Minibinder substitutions against a mycobacterial deazaflavin-dependent oxidoreductase

Target, a nitroreductase family protein from Mycobacteriaceae: MEDQSAVDVAHPPQLLLNAVNRVLKVALKTPLGGFVGDFMLVAFTGRKTGKRYATPVSAHALDGALYVVLEAQWKYNFRDGADAQVSYRGKTSTMRGELITEPATVAGIADQIARSYSPKKAQRQMGMAFRGGAYPTLAEWEESVRRMKIAAIKLT

Starting binder, 67 residues: ESPAIKALKALIKYLKALKAEVKAIPPEDEEELVLKESLIFIITKGIFGAKDRLDDEEEAEARRRNQ

Computed backbone of the complex, before any changes:
């Protein structure tokens, strides 16, 4: 009988569940709970599986819409538009999410969002480190957007 | 160095290691992928929040030394 490593046996669900528990312990024991009001929960249907998923994201209000700026692969469930249930500031509503991938457009959205905060707060709210702690230029945004495949989801 | 500063530095180190561990987990399906990406998001926000508080604590300590 082939010896399966203990790592392989514990691999998929146990490793991720252990990580969930470690994150929860940190969240409950530290004063990092200052995220309230900056998060929303986005629920959507996976296009490949037909299953429903929910994930926390930072909420950014801009010109009467909410934006998500992200590189996560689940964003592709919003290609050509999709409905999402959005739980934000105690309200849950259905919104239409449209994926935006064109790099100059994404860079402009990211720049506007960043500049709606101080540079330090922008880094925290967007989960990004800025070189020298200063706002990126539009050229720097576009380079990062292309390299990391950053996109936006516009929720209306 | 104050205990608050030491604790924040230790927390940042712990969260960075946890982020790396999660990033290394290969997801087996879309459910695990979404969970993994959600965890990375939460951990990343925690890292930046802790760094911000560390900066505030270090500025406060520097002001106390200059009095």
């Amino acid at each position: 009988m082939e010896d399966q490593s203990a790592v392989d046996v514990a691999h998929p669900p146990q490793l991720l569940l252990n990580a969930v528990n470690r994150v929860l312990k940190v969240a409950l024991k530290t004063p990092l709970g200052g995220f309230v009001g900056d998060f929303m929960l986005v629920a959507f249907t996976g296009r490949k599986t037909g299953k429903r998923y929910a994930t926390p994201v930072s909420a950014h209000a801009l010109d009467g819409a909410l934006y998500v700026v992200l590189e996560a692969q689940w964003k592709y469930n919003f290609r050509d538009g999709a409905d999402a249930q959005v739980s934000y500031r105690g309200k849950t509503s259905t919104m239409r999410g449209e994926l935006i991938t064109e790099p100059a457009t994404v860079a402009g959205i990211a720049d506007q969002i960043a500049r709606s905060y101080s540079p330090k707060k922008a880094q925290r709210q967007m989960g990004m480190a800025f070189r020298g702690g200063a706002y990126p230029t539009l050229a720097e945004w576009e380079e990062s957007v292309r390299r990391m495949k950053i996109a936006a989801i516009k929720l209306t | 160095e104050s205990p608050a500063i030491k604790a924040l530095k230790a927390l940042i180190k712990y969260l960075k290691a946890l982020k790396a561990e999660v990033k290394a987990i290969p997801p087996e399906d879309e459910e695990e992928l979404v969970l993994k990406e959600s965890l990375i998001f939460i951990i990343t926000k925690g890292i930046f929040g802790a760094k911000d508080r560390l900066d505030d604590e270090e500025e406060a300590e520097a002001r106390r030394r200059n009095q």

The site spans a largely hydrophobic helical stretch of the target (P12 to F35), a strand (Y53 to V57), and patches around W74 and R124. Binder helix 1 lies against target R22 and V26, while helix 2 makes most of the contacts. All structures and binding outcomes here come from computation, not measurement. Each design is compared with the baseline, the best design so far.

The first design is E32Q, in helix 2, where the glutamate rests on target P12 and L16. It is a better predicted binder and becomes the baseline. The glutamine sits against target P13 and L16, a nonpolar patch that probably prefers a neutral neighbor.

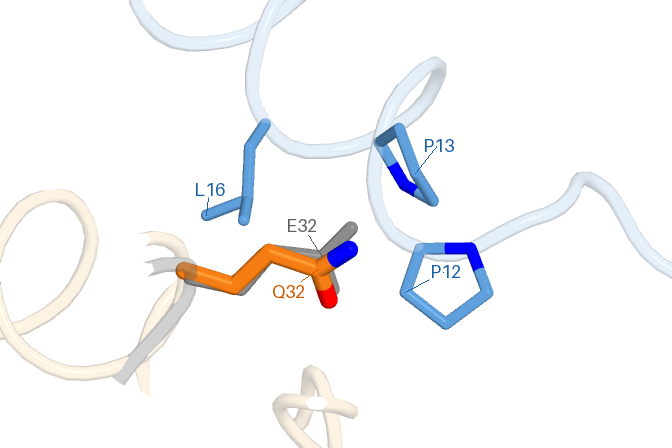
E32Q beside target P12, P13 and L16, with the old side chain gray, the new one orange and target residues blue. Only one of the repeated predictions is pictured each time, with dashes for its possible hydrogen bonds; the text goes by what most predictions agree on, which may be fewer bonds.

E30W+E37Y+R53V changes helix 2. E30 hydrogen-bonds to target T49 and N77, E37 to the backbone of target Q73 and W74, and R53 grazes target P31. The predicted effect is strongly negative, with no reliable pose. Lost hydrogen bonds are a plausible cause, but the substitutions cannot be separated.

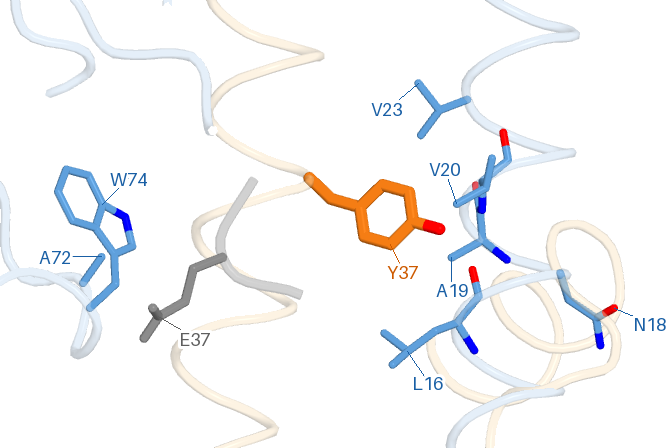
E37Y laid onto the baseline pose, with target residues including A72 and W74.

D55W replaces a helix 2 aspartate that forms a salt bridge with target K120. Predicted binding is essentially unchanged. The tryptophan still touches K120, so the charge pair seems dispensable.

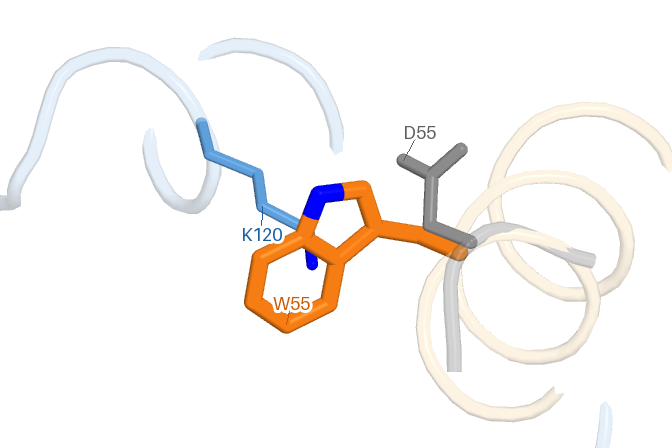
D55W beside target K120.

F48L shrinks a helix 2 residue lying across target Q123, R124 and G127 to A129. The predicted effect is neutral, although leucine reaches only G127. The ring's wider coverage is apparently not essential here.

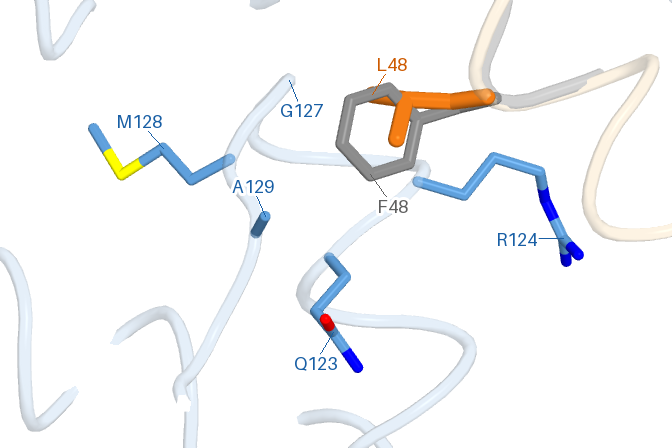
F48L with target Q123, R124 and G127 to A129.

R53E reverses a charge that only brushes target T30, P31 and G34. Predicted binding holds steady. The glutamate leans on target L32, and this peripheral position seems indifferent to the sign of its charge.

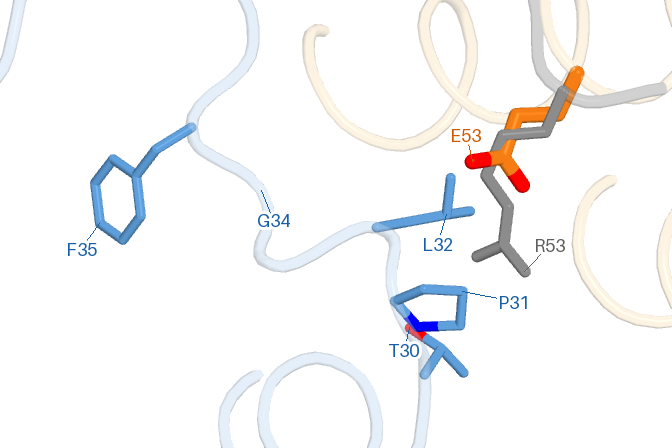
R53E near target T30 to L32, G34 and F35.

F41G removes the helix 2 ring that covers target P56, V57 and S58. This is a much poorer predicted binder, and its placement is uncertain. Glycine probably leaves a cavity and may also loosen the helix.

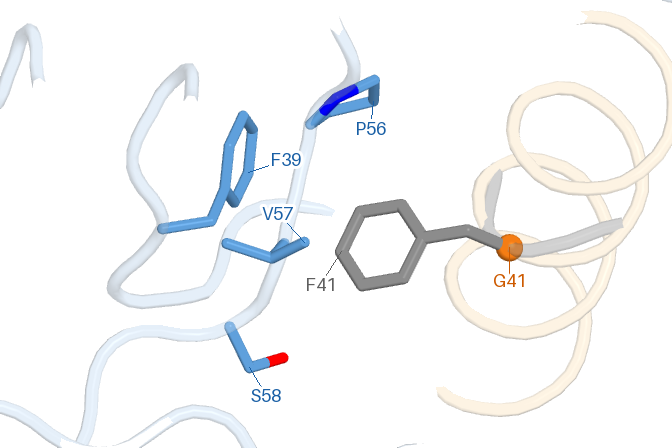
F41G laid onto the baseline pose, with target F39 and P56 to S58.

In Y14E, the outgoing helix 1 tyrosine hydrogen-bonds to target R22 and rests on V26. The prediction hardly moves. Glutamate only skims target V26 and K29, suggesting that the tyrosine's contacts contribute little.

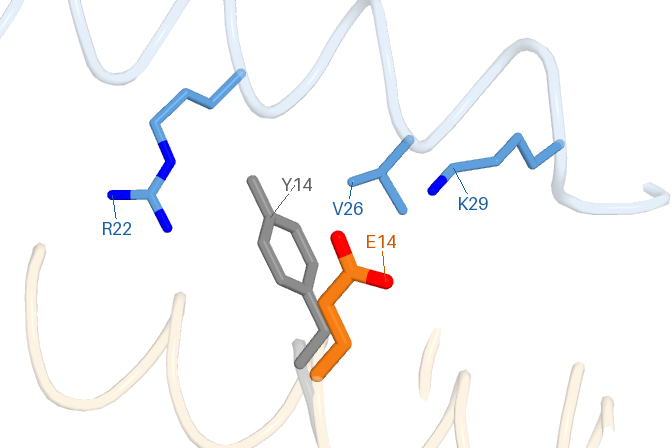
Y14E with target R22, V26 and K29.

F41H puts a smaller, polar ring in place of the phenylalanine over target P56 to S58. Predicted binding is comparable, and the baseline stays. Histidine keeps the V57 contact and hydrogen-bonds to the side chain and backbone of S58, which may offset its reduced packing.

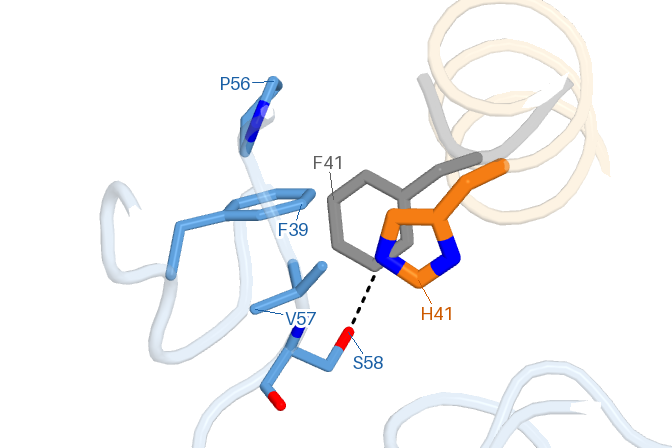
F41H with target F39 and P56 to S58.

L18Q+P26E+G46F spans the binder. L18 in helix 1 touches target R22, P26 in the loop grazes target P12, and G46 in helix 2 barely reaches target F35. The design is predicted to improve binding greatly and becomes the baseline. Q18 and E26 keep similar contacts, while F46 nestles among target V26, A27, L32 and V36. Filling that hydrophobic hollow is the likeliest explanation, though G46F is not tested alone.

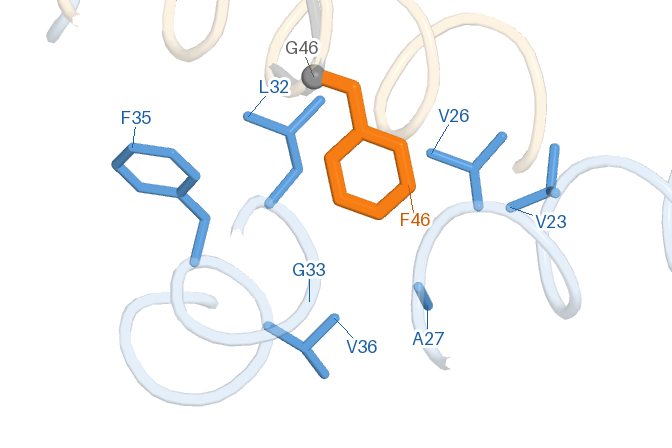
G46F with target residues including V26, A27, L32 and V36.

E21Q+E30R+V34Q alters the salt bridge from helix 1 to target R22, the hydrogen bonds to target T49 and N77, and a valine on target Y53. The predicted effect is sharply negative, and no dependable pose emerges. Losing both acidic contacts may be responsible, but individual shares are unknown.

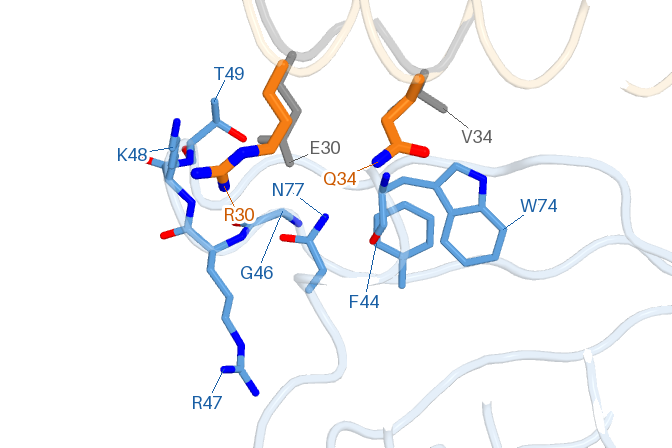
E30R and V34Q laid onto the baseline pose, with target residues including T49, W74 and N77.

I42L reshapes a helix 2 side chain set among target V23, F39 and P56. It is a poorer predicted binder. Leucine keeps the same partners, but binder F46 loses target V36 and binder R53 loses target P31. The different branching may disturb how the helix sits.

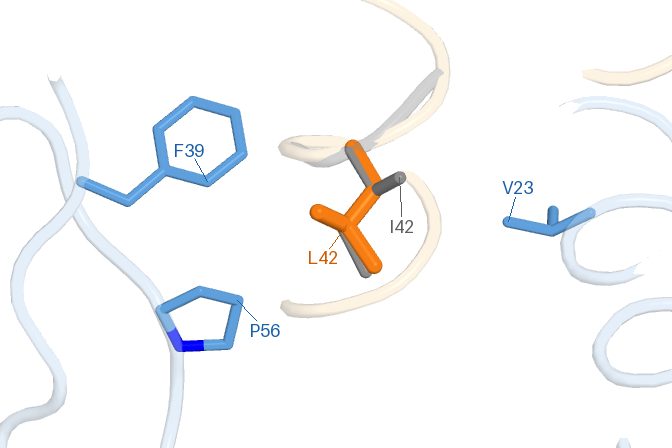
I42L among target V23, F39 and P56.

E21R reverses the charge paired with target R22. It is predicted to impair binding. The arginines now lie close together, so repulsion probably replaces attraction.

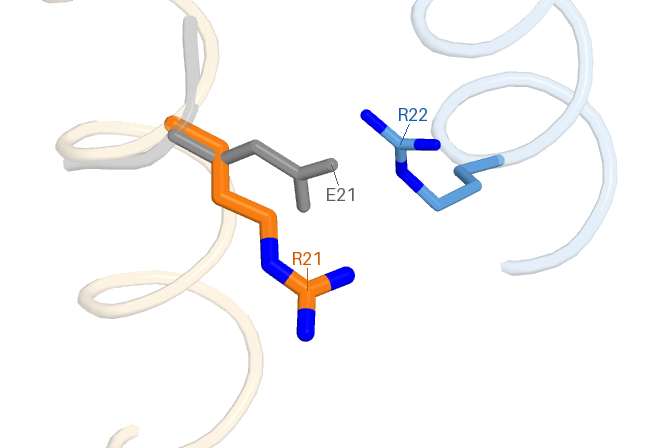
E21R beside target R22.

E28A+L35Q+E59M changes a loop residue on target P12, a helix 2 leucine on target L16 and V20, and a residue with no stable contact. Predicted binding falls steeply. A28 loses its contact, Q35 only brushes L16, and M59 stays clear of the target. A polar group on the hydrophobic face makes L35Q the main suspect, though it is not isolated.

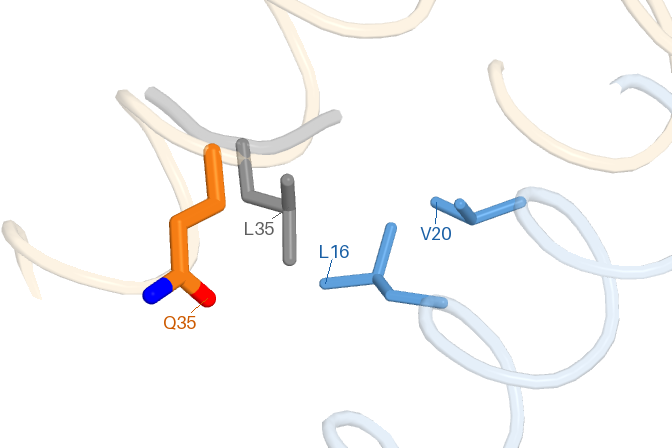
L35Q with target L16 and V20.

E21N+F41L+R53N replaces the partner of target R22, the ring on target F39 and P56 to S58, and an arginine touching target P31. The result is a far poorer predicted binder with no trustworthy pose. Losing the salt bridge and the ring together may explain it.

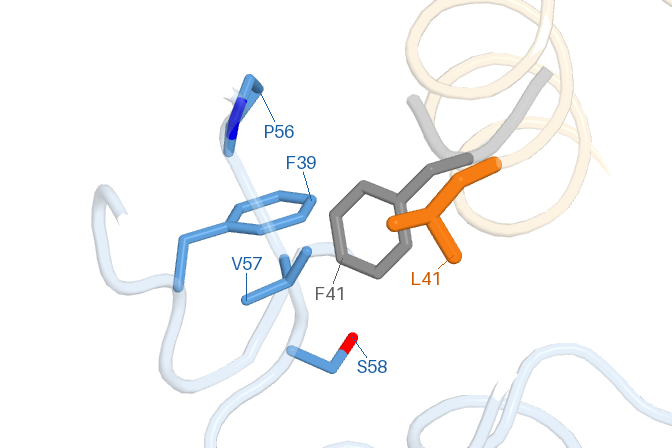
F41L with target F39 and P56 to S58.

E31R reverses the charge of a helix 2 residue lying on target Y53. The predicted effect is strongly negative. Arginine still touches Y53, and the contacts do not clearly explain so large a drop. Positive charge may be unwelcome near target K48 and K51.

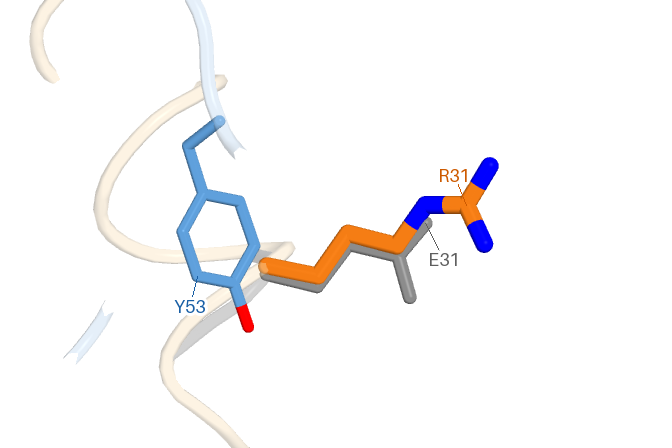
E31R beside target Y53.

Q18L restores the original leucine where glutamine touches target R22. This is predicted to improve binding, and it becomes the baseline. Leucine contacts target A19 as well as R22, binder L11 gains target V26 and T30, and binder Y14 recovers its hydrogen bond to R22. A nonpolar residue seems to seat helix 1 better, so the earlier gain probably came despite L18Q.

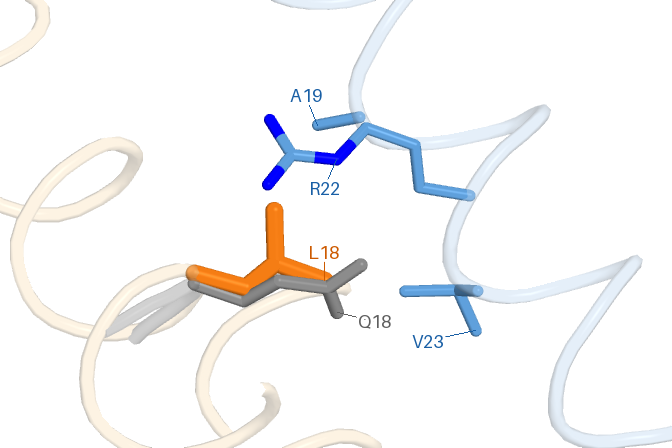
Q18L with target A19, R22 and V23.

E30I replaces the glutamate that hydrogen-bonds to target T49 and N77 and touches Y53. It is predicted to impair binding severely. Isoleucine rests on target K48 and Y53 but cannot form those bonds. Their loss is the likely reason, consistent with the combined designs carrying E30W and E30R.

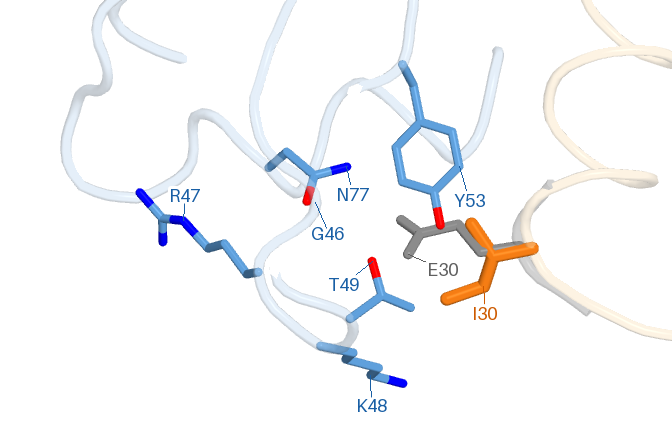
E30I with target G46 to T49, Y53 and N77.

F48I substitutes the ring spread over target Q123, R124 and G127 to A129. This is a much poorer predicted binder. Isoleucine touches only R124. Since leucine also sheds contacts yet is tolerated, branching next to the backbone may be the problem, although leucine is tested on an earlier baseline.

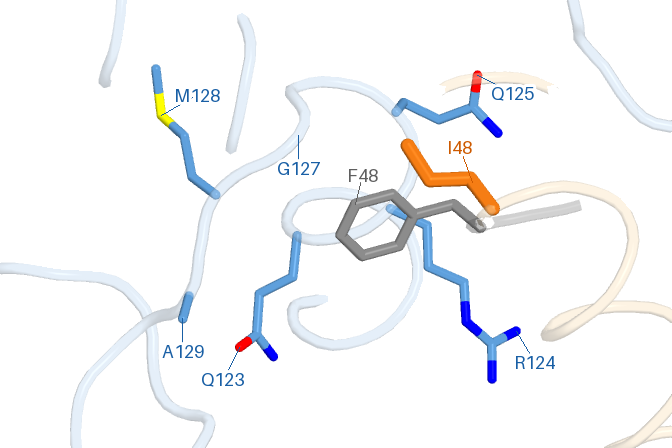
F48I with target Q123 to Q125 and G127 to A129.

F41K puts a flexible, charged chain in place of the ring on target F39 and P56 to S58. The predicted effect is heavily negative. Lysine forms a salt bridge with target E71 but gives up the ring's packing. Together with the other variants here, this suggests that the spot needs a flat ring.

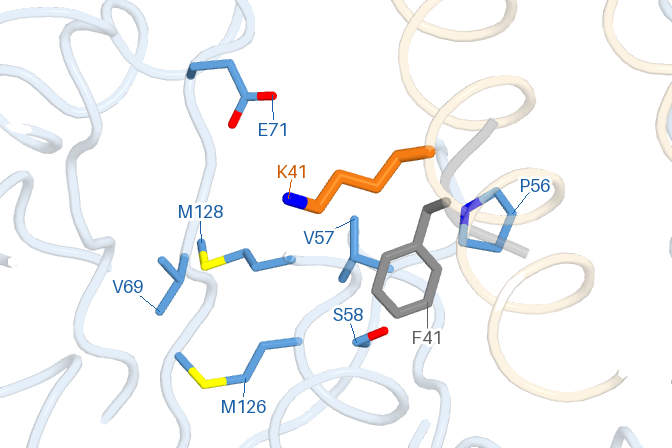
F41K with target residues including P56 to S58 and E71.

The best design overall carries P26E+E32Q+G46F and is a far better predicted binder than the start, with a confidently modelled interface.

Final binder: ESPAIKALKALIKYLKALKAEVKAIEPEDEEQLVLKESLIFIITKFIFGAKDRLDDEEEAEARRRNQ

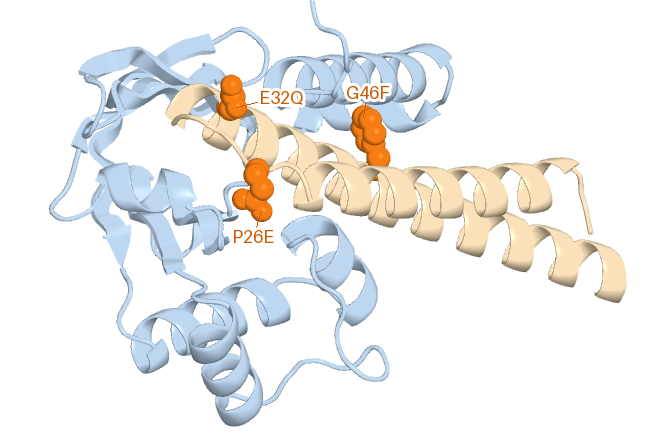
The final complex, with the target pale blue, the binder pale orange and side chains that differ from the start as orange spheres.

The predictions favor a binder that covers the target's hydrophobic helical face with well-fitting nonpolar side chains: leucine at binder position 18, isoleucine at 42 and, on the evidence of combined substitutions, leucine at 35 and phenylalanine at 46. Position 41 needs a ring over the target strand, either phenylalanine or histidine. Position 48 takes phenylalanine and, on an earlier baseline, leucine.

Among polar positions, the predictions favor glutamate at binder 21 opposite target R22, at 30 for target T49 and N77, and at 31 beside target Y53, with neutral glutamine at 32. Binder E37 and K45 hydrogen-bond to the target backbone but are not tested individually, while positions 14, 53 and 55 each tolerate the single substitution tried alone. The changes to avoid are arginine at 21 or 31, isoleucine at 30 or 48, leucine at 42, and glycine or lysine at 41.